Fitting a nanobody to a HAD-IA family hydrolase

This site on a HAD-IA family hydrolase from a Chloroflexota bacterium poses a problem of mixed chemistry. Its helices set alanines and larger hydrophobic residues beside glutamates and arginines, so a binder must cover nonpolar surface while accommodating nearby charges.

Target: MPSVMIKAILFDLDDTLFSLSGCEAEALRRTLGSVGLLESLPADFVQRYAAISSGYWLAKAADDDTRATRAHIIESSWRDFLARFDLDASRALELAEAFWAAFCASSALNPGAREVVENLAGQYRLGMVTNGYSDSQRGRLAAAGWSDRFDPLLISEEAGVAKPDPRIFQMALERLDLGAADVLYVGDSLSHDREGCLRAGIRFCHYCPDPAPATGAPKCYYRIRNLLDLEGLLRELA

Starting nanobody: QVQLVETGGGLVQPGGSLRLSCTASGFTSNFLGMTWYRQAPGKQRELVAVIIGEDGWTNYTDSVRGRFTISRDNTKNMVYLQMNSLKPEDTAVYYCNVGILKSWGQGTQVTVSS

Backbone model:
């Protein structure tokens, strides 16, 4: 048995390297602070915005509203948010504009993300496969100082296909000029990342800082609770 | 209907400067989030600089930080990008945008070559 040495690591962006809620909080604070509304909100305003926003995104995923563009979702979220806190909802569009710009410039990382990426960059090829929009994914990578850190960088909006469809992983392998056995994927989502990796034959490392339900472990399944544990895992796989 | 018109591009030698302008019309908001993007041949459009909110907070991608400055004139509904110490890597079509709408103008070409 020659071991198949890992040559490249593919990362997910949101809720793996970046804290999605942290980026949203940063953007909300920037936006609300810029118009003097921040001090009038309860401490959990981020969670309340997220609850409103998720309702619109779920409706889009269910294809229940053919008018559900990104702009509509974000503006509607702001309109509902403002109304819920008895604020001037007529400002929804301008605040949605500021919010999206701030979100695209946000860089809240999960614990250990910067250290693990910087430590591995000299040892492995680092790439990324992420579901999201070109502007938000590239903007946040740039804000973190990672404009050129990940090659390949596959973003579902740009690729025209999304996880868990194995085609987006196959595109990454083609750009790497590597086989699936040469690659480890690190991500948080069982339905998108694990499922996609299984379909593409790529070894999957589940990043899950909280306890997760027991799942059937696939042959190449690995799990870490701290991103810094990834270095130890890679040494074991060598 | 939002219309965004970019001007000020051109050919410049490395180390030179250009000032891009963006005029926005047909918009009923106060433009609290304006962004400059660029797209080099064969590459994806990338964020360059952003100006946010009434206080005019700005941020930049790493490759232009310290060389480019975004600014805004709310009385004229104009946004600017001052580009100094230009490098061949800055060669691209530059676009301004209210990113949430994903409506793009024709852009303005910047070419940096000796």
């Amino acid at each position: 048995m020659p071991s198949v040495m890992i040559k490249a690591i593919l990362f997910d962006l949101d809720d793996t390297l970046f804290s999605l809620s942290g980026c949203e909080a940063e953007a909300l604070r920037r936006t609300l602070g810029s118009v003097g509304l921040l001090e009038s909100l309860p401490a959990d305003f981020v969670q309340r915005y997220a609850a409103i926003s998720s309702g619109y995104w779920l409706a889009k995923a269910a294809d229940d509203d053919t008018r559900a563009t990104r702009a509509h979702i974000i503006e509607s979220s702001w309109r509902d948010f403002l109304a819920r806190f008895d604020l001037d909802a007529s400002r929804a569009l301008e605040l949605a504009e500021a919010f999206w710009a701030a979100f695209c410039a946000s860089s809240a990382l999960n614990p250990g993300a910067r250290e693990v990426v910087e430590n591995l960059a000299g040892q492995y090829r680092l790439g990324m496969v992420t579901n999201g929009y070109s502007d938000s994914q590239r903007g946040r990578l740039a804000a973190a100082g990672w404009s050129d850190r990940f090659d390949p960088l596959l973003i579902s909006e740009e690729a025209g296909v999304a996880k868990p469809d194995p085609r987006i992983f196959q595109m990454a392998l083609e750009r790497l000029d590597l086989g699936a056995a040469d690659v480890l994927y690190v991500g948080d989502s069982l339905s998108h990342d694990r499922e996609g990796c299984l379909r593409a034959g790529i070894r999957f490392c589940h990043y899950c800082p909280d306890p997760a339900p027991a799942t059937g472990a696939p042959k190449c399944y690995y799990r870490i609770r701290n991103l810094l544990d990834l270095e130890g895992l890679l040494r074991e796989l060598a | 209907q939002v219309q965004l018109v970019e001007t000020g591009g051109g050919l410049v030698q490395p180390g030179g400067s250009l000032r891009l302008s963006c005029t926005a019309s047909g918009f009923t908001s106060n433009f609290l989030g304006m962004t400059w993007y660029r797209q080099a041949p064969g590459k994806q459009r990338e964020l360059v600089a952003v100006i946010i909110g009434e206080d005019g907070w700005t941020n930049y991608t790493d490759s232009v930080r310290g060389r480019f400055t975004i600014s805004r004139d709310n009385t004229k509904n104009m946004v600017y990008l001052q580009m100094n110490s230009l490098k061949p890597e800055d060669t691209a079509v530059y676009y301004c945008n209210v990113g949430i709408l994903k409506s793009w103008g024709q852009g303005t070409q910047v070419t940096v070559s000796s």

Residues are numbered sequentially along each chain, without an antibody numbering scheme. Every verdict on binding rests on predicted structures, so both poses and outcomes are computed rather than measured. Each step modifies the incumbent, the best design so far, and is compared with it. All replacements are in the binder.

Q: What does S29D do in CDR1?

A: The modelled interface deteriorates sharply, and the starting design stays. Serine lies against target E94 and hydrogen-bonds to target E97, whereas the aspartate variant cannot be placed reliably. A negative charge beside two glutamates is probably repelled.

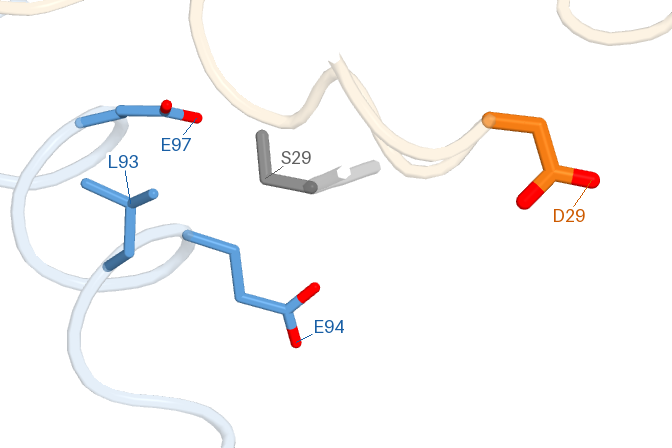
S29D overlaid on the incumbent's pose near target L93, E94 and E97, with the old side chain gray, the new one orange and target residues blue. These views use one predicted model apiece and draw its polar contacts as dashes; the description keeps to bonds found in a majority of the models.

Q: How does I52V fare in CDR2?

A: The variant is predicted to bind more tightly and becomes the incumbent. Valine keeps isoleucine's contacts with target A98, A101 and A102 but no longer reaches R30. A smaller hydrophobic group may sit more comfortably on these alanines.

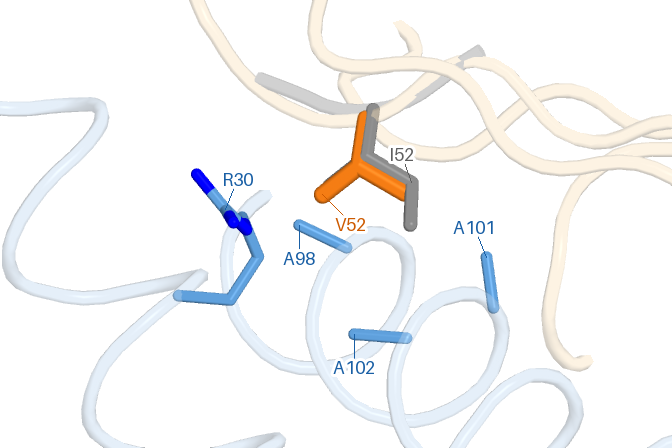
I52V beside target R30, A98, A101 and A102.

Q: What follows from F31L in CDR1?

A: The prediction hardly moves, so F31 stays. Phenylalanine only grazes target E97, and leucine makes no lasting contact. Elsewhere, binder L47 gains contact with target C104, while binder S29 loses its hydrogen bond. The ring seems to contribute little.

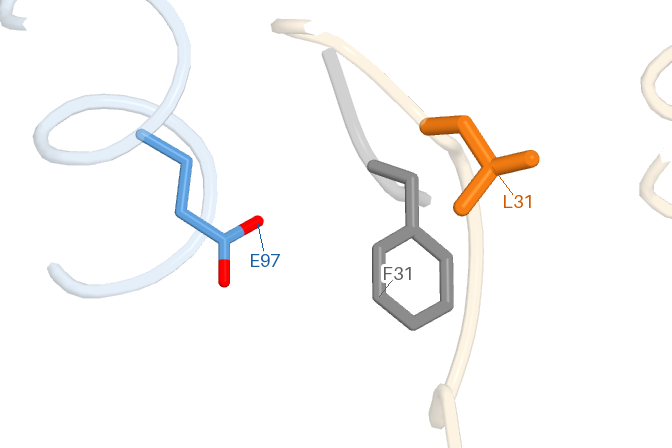
F31L near target E97.

Q: And V98Y, in CDR3?

A: The predicted effect is negative, and valine is retained. Both side chains rest against target E97, and binder L47 again picks up target C104. These contacts do not explain the decline.

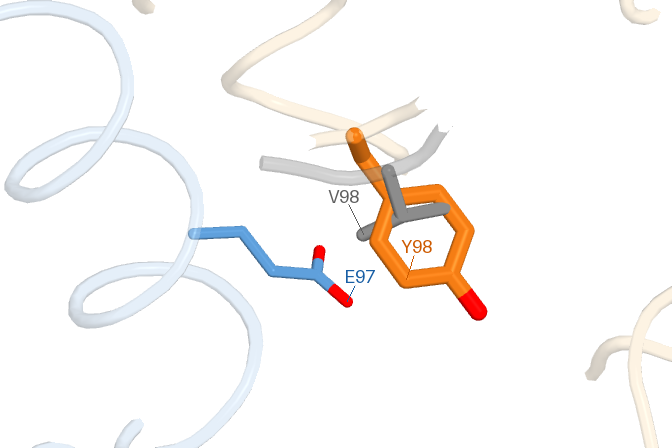
V98Y beside target E97.

Q: What happens with S29H+I100L, in CDR1 and CDR3?

A: The modelled interface improves, and both replacements carry forward. Histidine keeps serine's contacts with target L93 and E94 and its hydrogen bond to E97, and now also lies against E97. Leucine retains target A71, A96, E97 and W100 and adds R70 and I74. Fuller packing may outweigh losses elsewhere, including binder N30's hydrogen bond to target E94, but neither replacement can be credited alone.

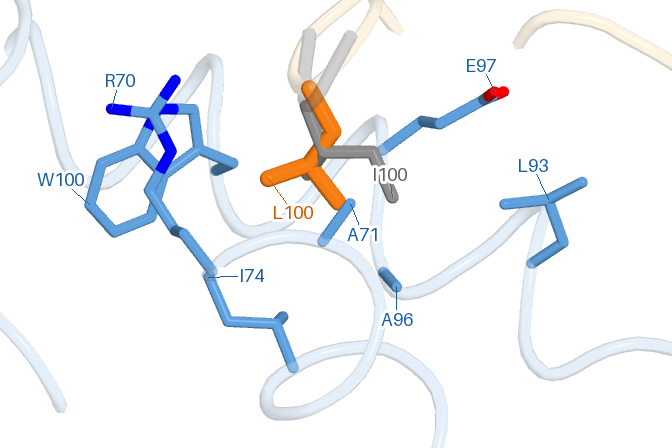
I100L among target R70, A71, I74, L93, A96, E97 and W100.

Q: What does V52T bring to CDR2?

A: The variant is predicted to bind far more weakly, so valine stays. Threonine still touches target A102 and adds a hydrogen bond to the backbone of target A98, while binder W57 loses contact with target A102. Since the two side chains are similar in size, a hydroxyl on this nonpolar patch probably costs more than its bond repays.

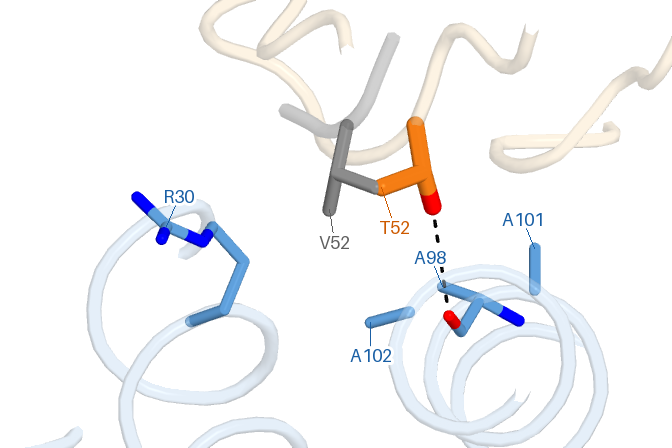
V52T beside target R30, A98, A101 and A102.

Q: How does the design respond to L100G in CDR3?

A: The predicted effect is strongly negative, and leucine remains. Its packing against target R70, A71, I74, A96, E97 and W100 gives way to a backbone hydrogen bond with R70. Glycine presumably leaves this largely hydrophobic pocket empty and may also loosen the loop.

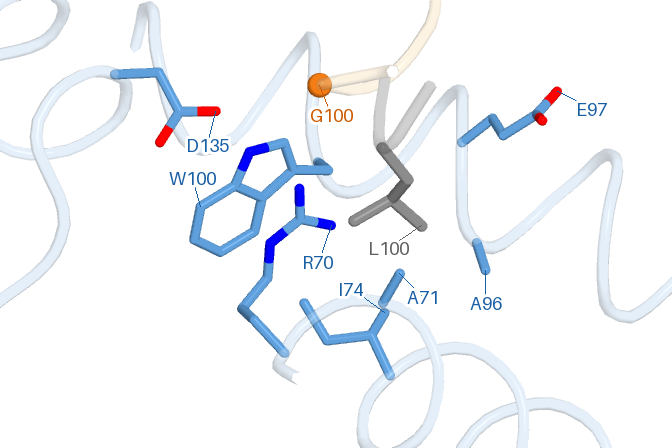
L100G among target R70, A71, I74, A96, E97, W100 and D135.

Q: What comes of H29M+V98Y, in CDR1 and CDR3?

A: The modelled interface deteriorates greatly, and neither replacement is kept. Methionine loses histidine's packing on target L93, E94 and E97 and its hydrogen bond to E97. Tyrosine, like valine, touches E97. The missing hydrogen-bond donor plausibly matters, but V98Y alone was already unfavorable in an earlier design, so the blame cannot be apportioned.

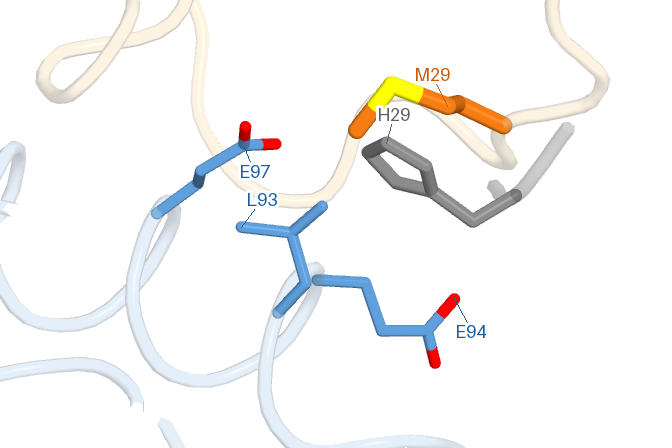
H29M near target L93, E94 and E97.

Q: What about G99K in CDR3?

A: Predicted binding is much weaker, and the incumbent stands. Glycine just brushes target E97, W100 and A101, while with lysine no dependable pose emerges. Although the nearby glutamate offers an opposite charge, there may be no room for a long side chain, or the loop may need glycine's flexibility.

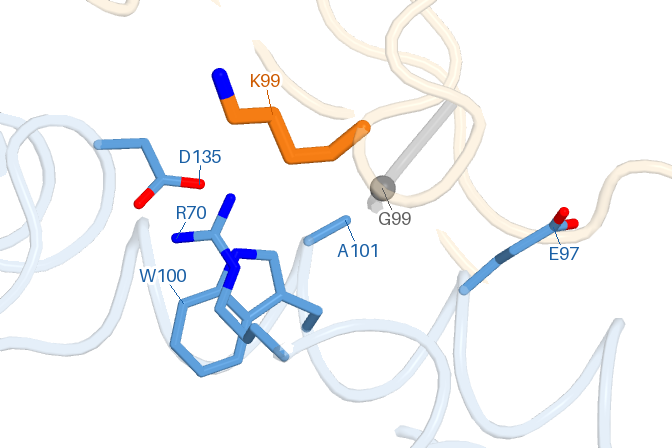
G99K near target R70, E97, W100, A101 and D135.

Q: Where does L100S in CDR3 lead?

A: The variant is expected to bind far more weakly and is dropped. Serine touches and hydrogen-bonds to target E97 but gives up the rest of leucine's pocket. Together with the glycine result, this suggests that polar bonds cannot substitute for hydrophobic bulk here.

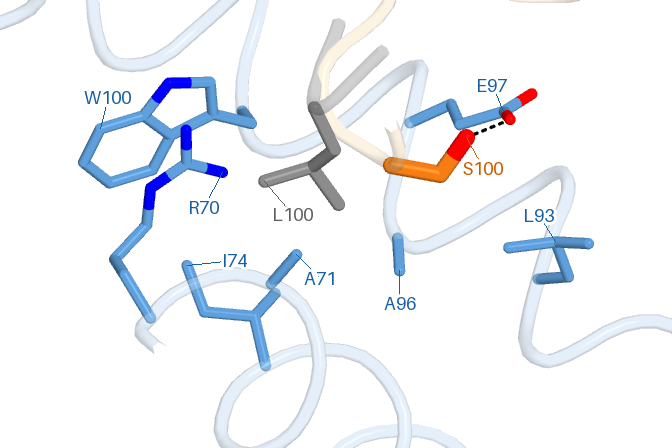
L100S among target R70, A71, I74, L93, A96, E97 and W100.

Q: What is the effect of L101T in CDR3?

A: The modelled interface is essentially unchanged, and binder L101 stays. Neither leucine nor threonine maintains contact with the target, which probably explains why the change in polarity matters so little.

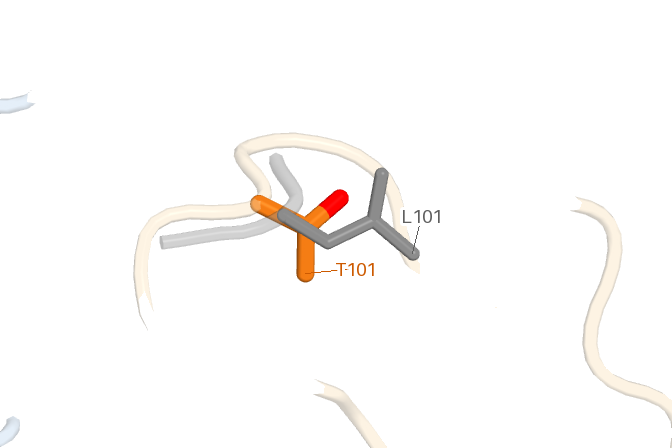
L101T, with no target residue close enough to draw.

Q: How does G33A play out in CDR1?

A: The predicted effect is positive, giving a new incumbent. Glycine scarcely reaches target A98, whereas alanine packs against it, although binder V98 loses contact with target E97. The added methyl group likely fills a small nonpolar gap.

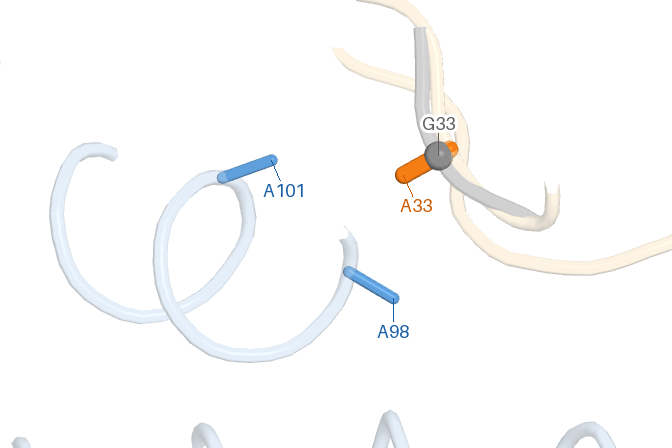
G33A beside target A98 and A101.

Q: What does K102E do in CDR3?

A: The modelled interface improves, and the replacement is adopted. Lysine and glutamate each make only glancing contact with target R70, and binder L100 loses its contact with target E97. Packing offers no clear explanation, but exchanging a positive charge for a negative one near an arginine may relieve repulsion.

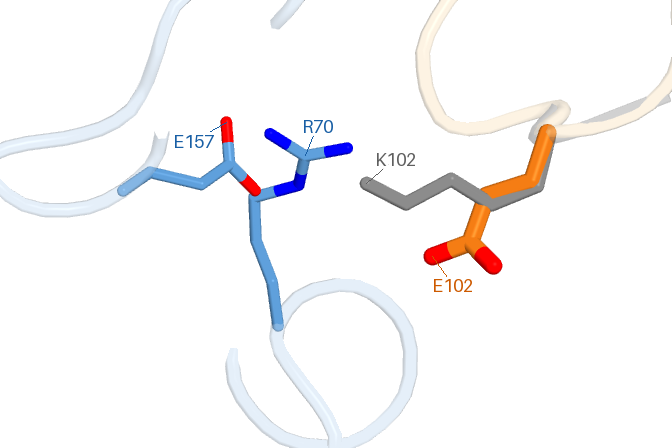
K102E near target R70 and E157.

Q: What results from A33P+E54I, in CDR1 and CDR2?

A: The predicted effect is severely negative, and both replacements are discarded. Beforehand, binder A33 rests on target A98 and binder E54 has no persistent partner. Afterwards, the model finds no reliable pose. Proline may distort the backbone at a close contact, but the two replacements are not tested separately.

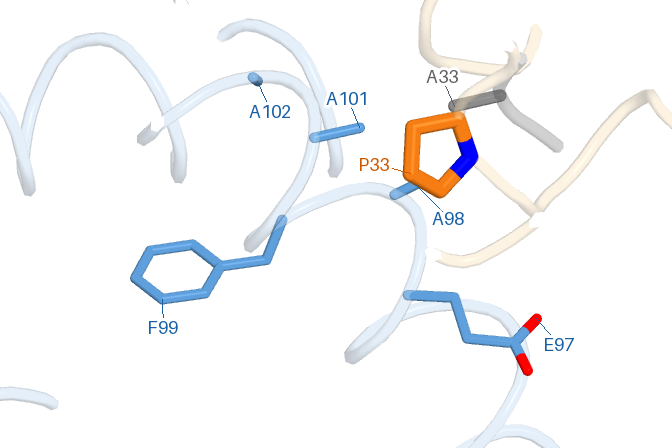
A33P overlaid on the incumbent's pose near target E97, A98, F99, A101 and A102.

The best design overall carries S29H+G33A+I52V+I100L+K102E. It has a confidently modelled interface and is predicted to bind far more tightly than the start.

Final nanobody: QVQLVETGGGLVQPGGSLRLSCTASGFTHNFLAMTWYRQAPGKQRELVAVIVGEDGWTNYTDSVRGRFTISRDNTKNMVYLQMNSLKPEDTAVYYCNVGLLESWGQGTQVTVSS

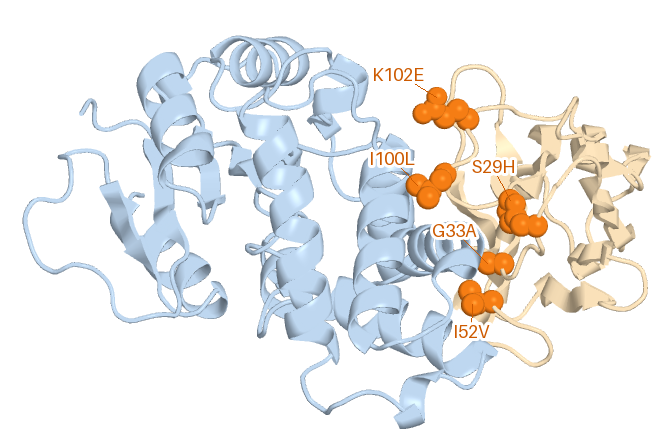
The final complex, with the target pale blue, the binder pale orange and side chains that differ from the start as orange spheres.

For this target, the predictions favor a sizeable hydrophobic residue at binder position 100, filling the pocket around target A71, I74, A96 and W100, and an uncharged hydrogen-bond donor at binder position 29, facing target E97. Near the target's alanine patch they favor small nonpolar groups, alanine at binder position 33 and valine at 52, although valine's contacts there are no longer steady in the final model. Glutamate is preferred to lysine at binder position 102, near target R70. Binder L32, V50, W57 and several framework residues also carry the modelled interface, but their side chains remain untested.

The predictions argue against aspartate at binder position 29, threonine at 52, tyrosine at 98, lysine in place of glycine at 99, and glycine or serine at 100. Above all, they favor keeping nonpolar surface snugly covered over trading that cover for a hydrogen bond.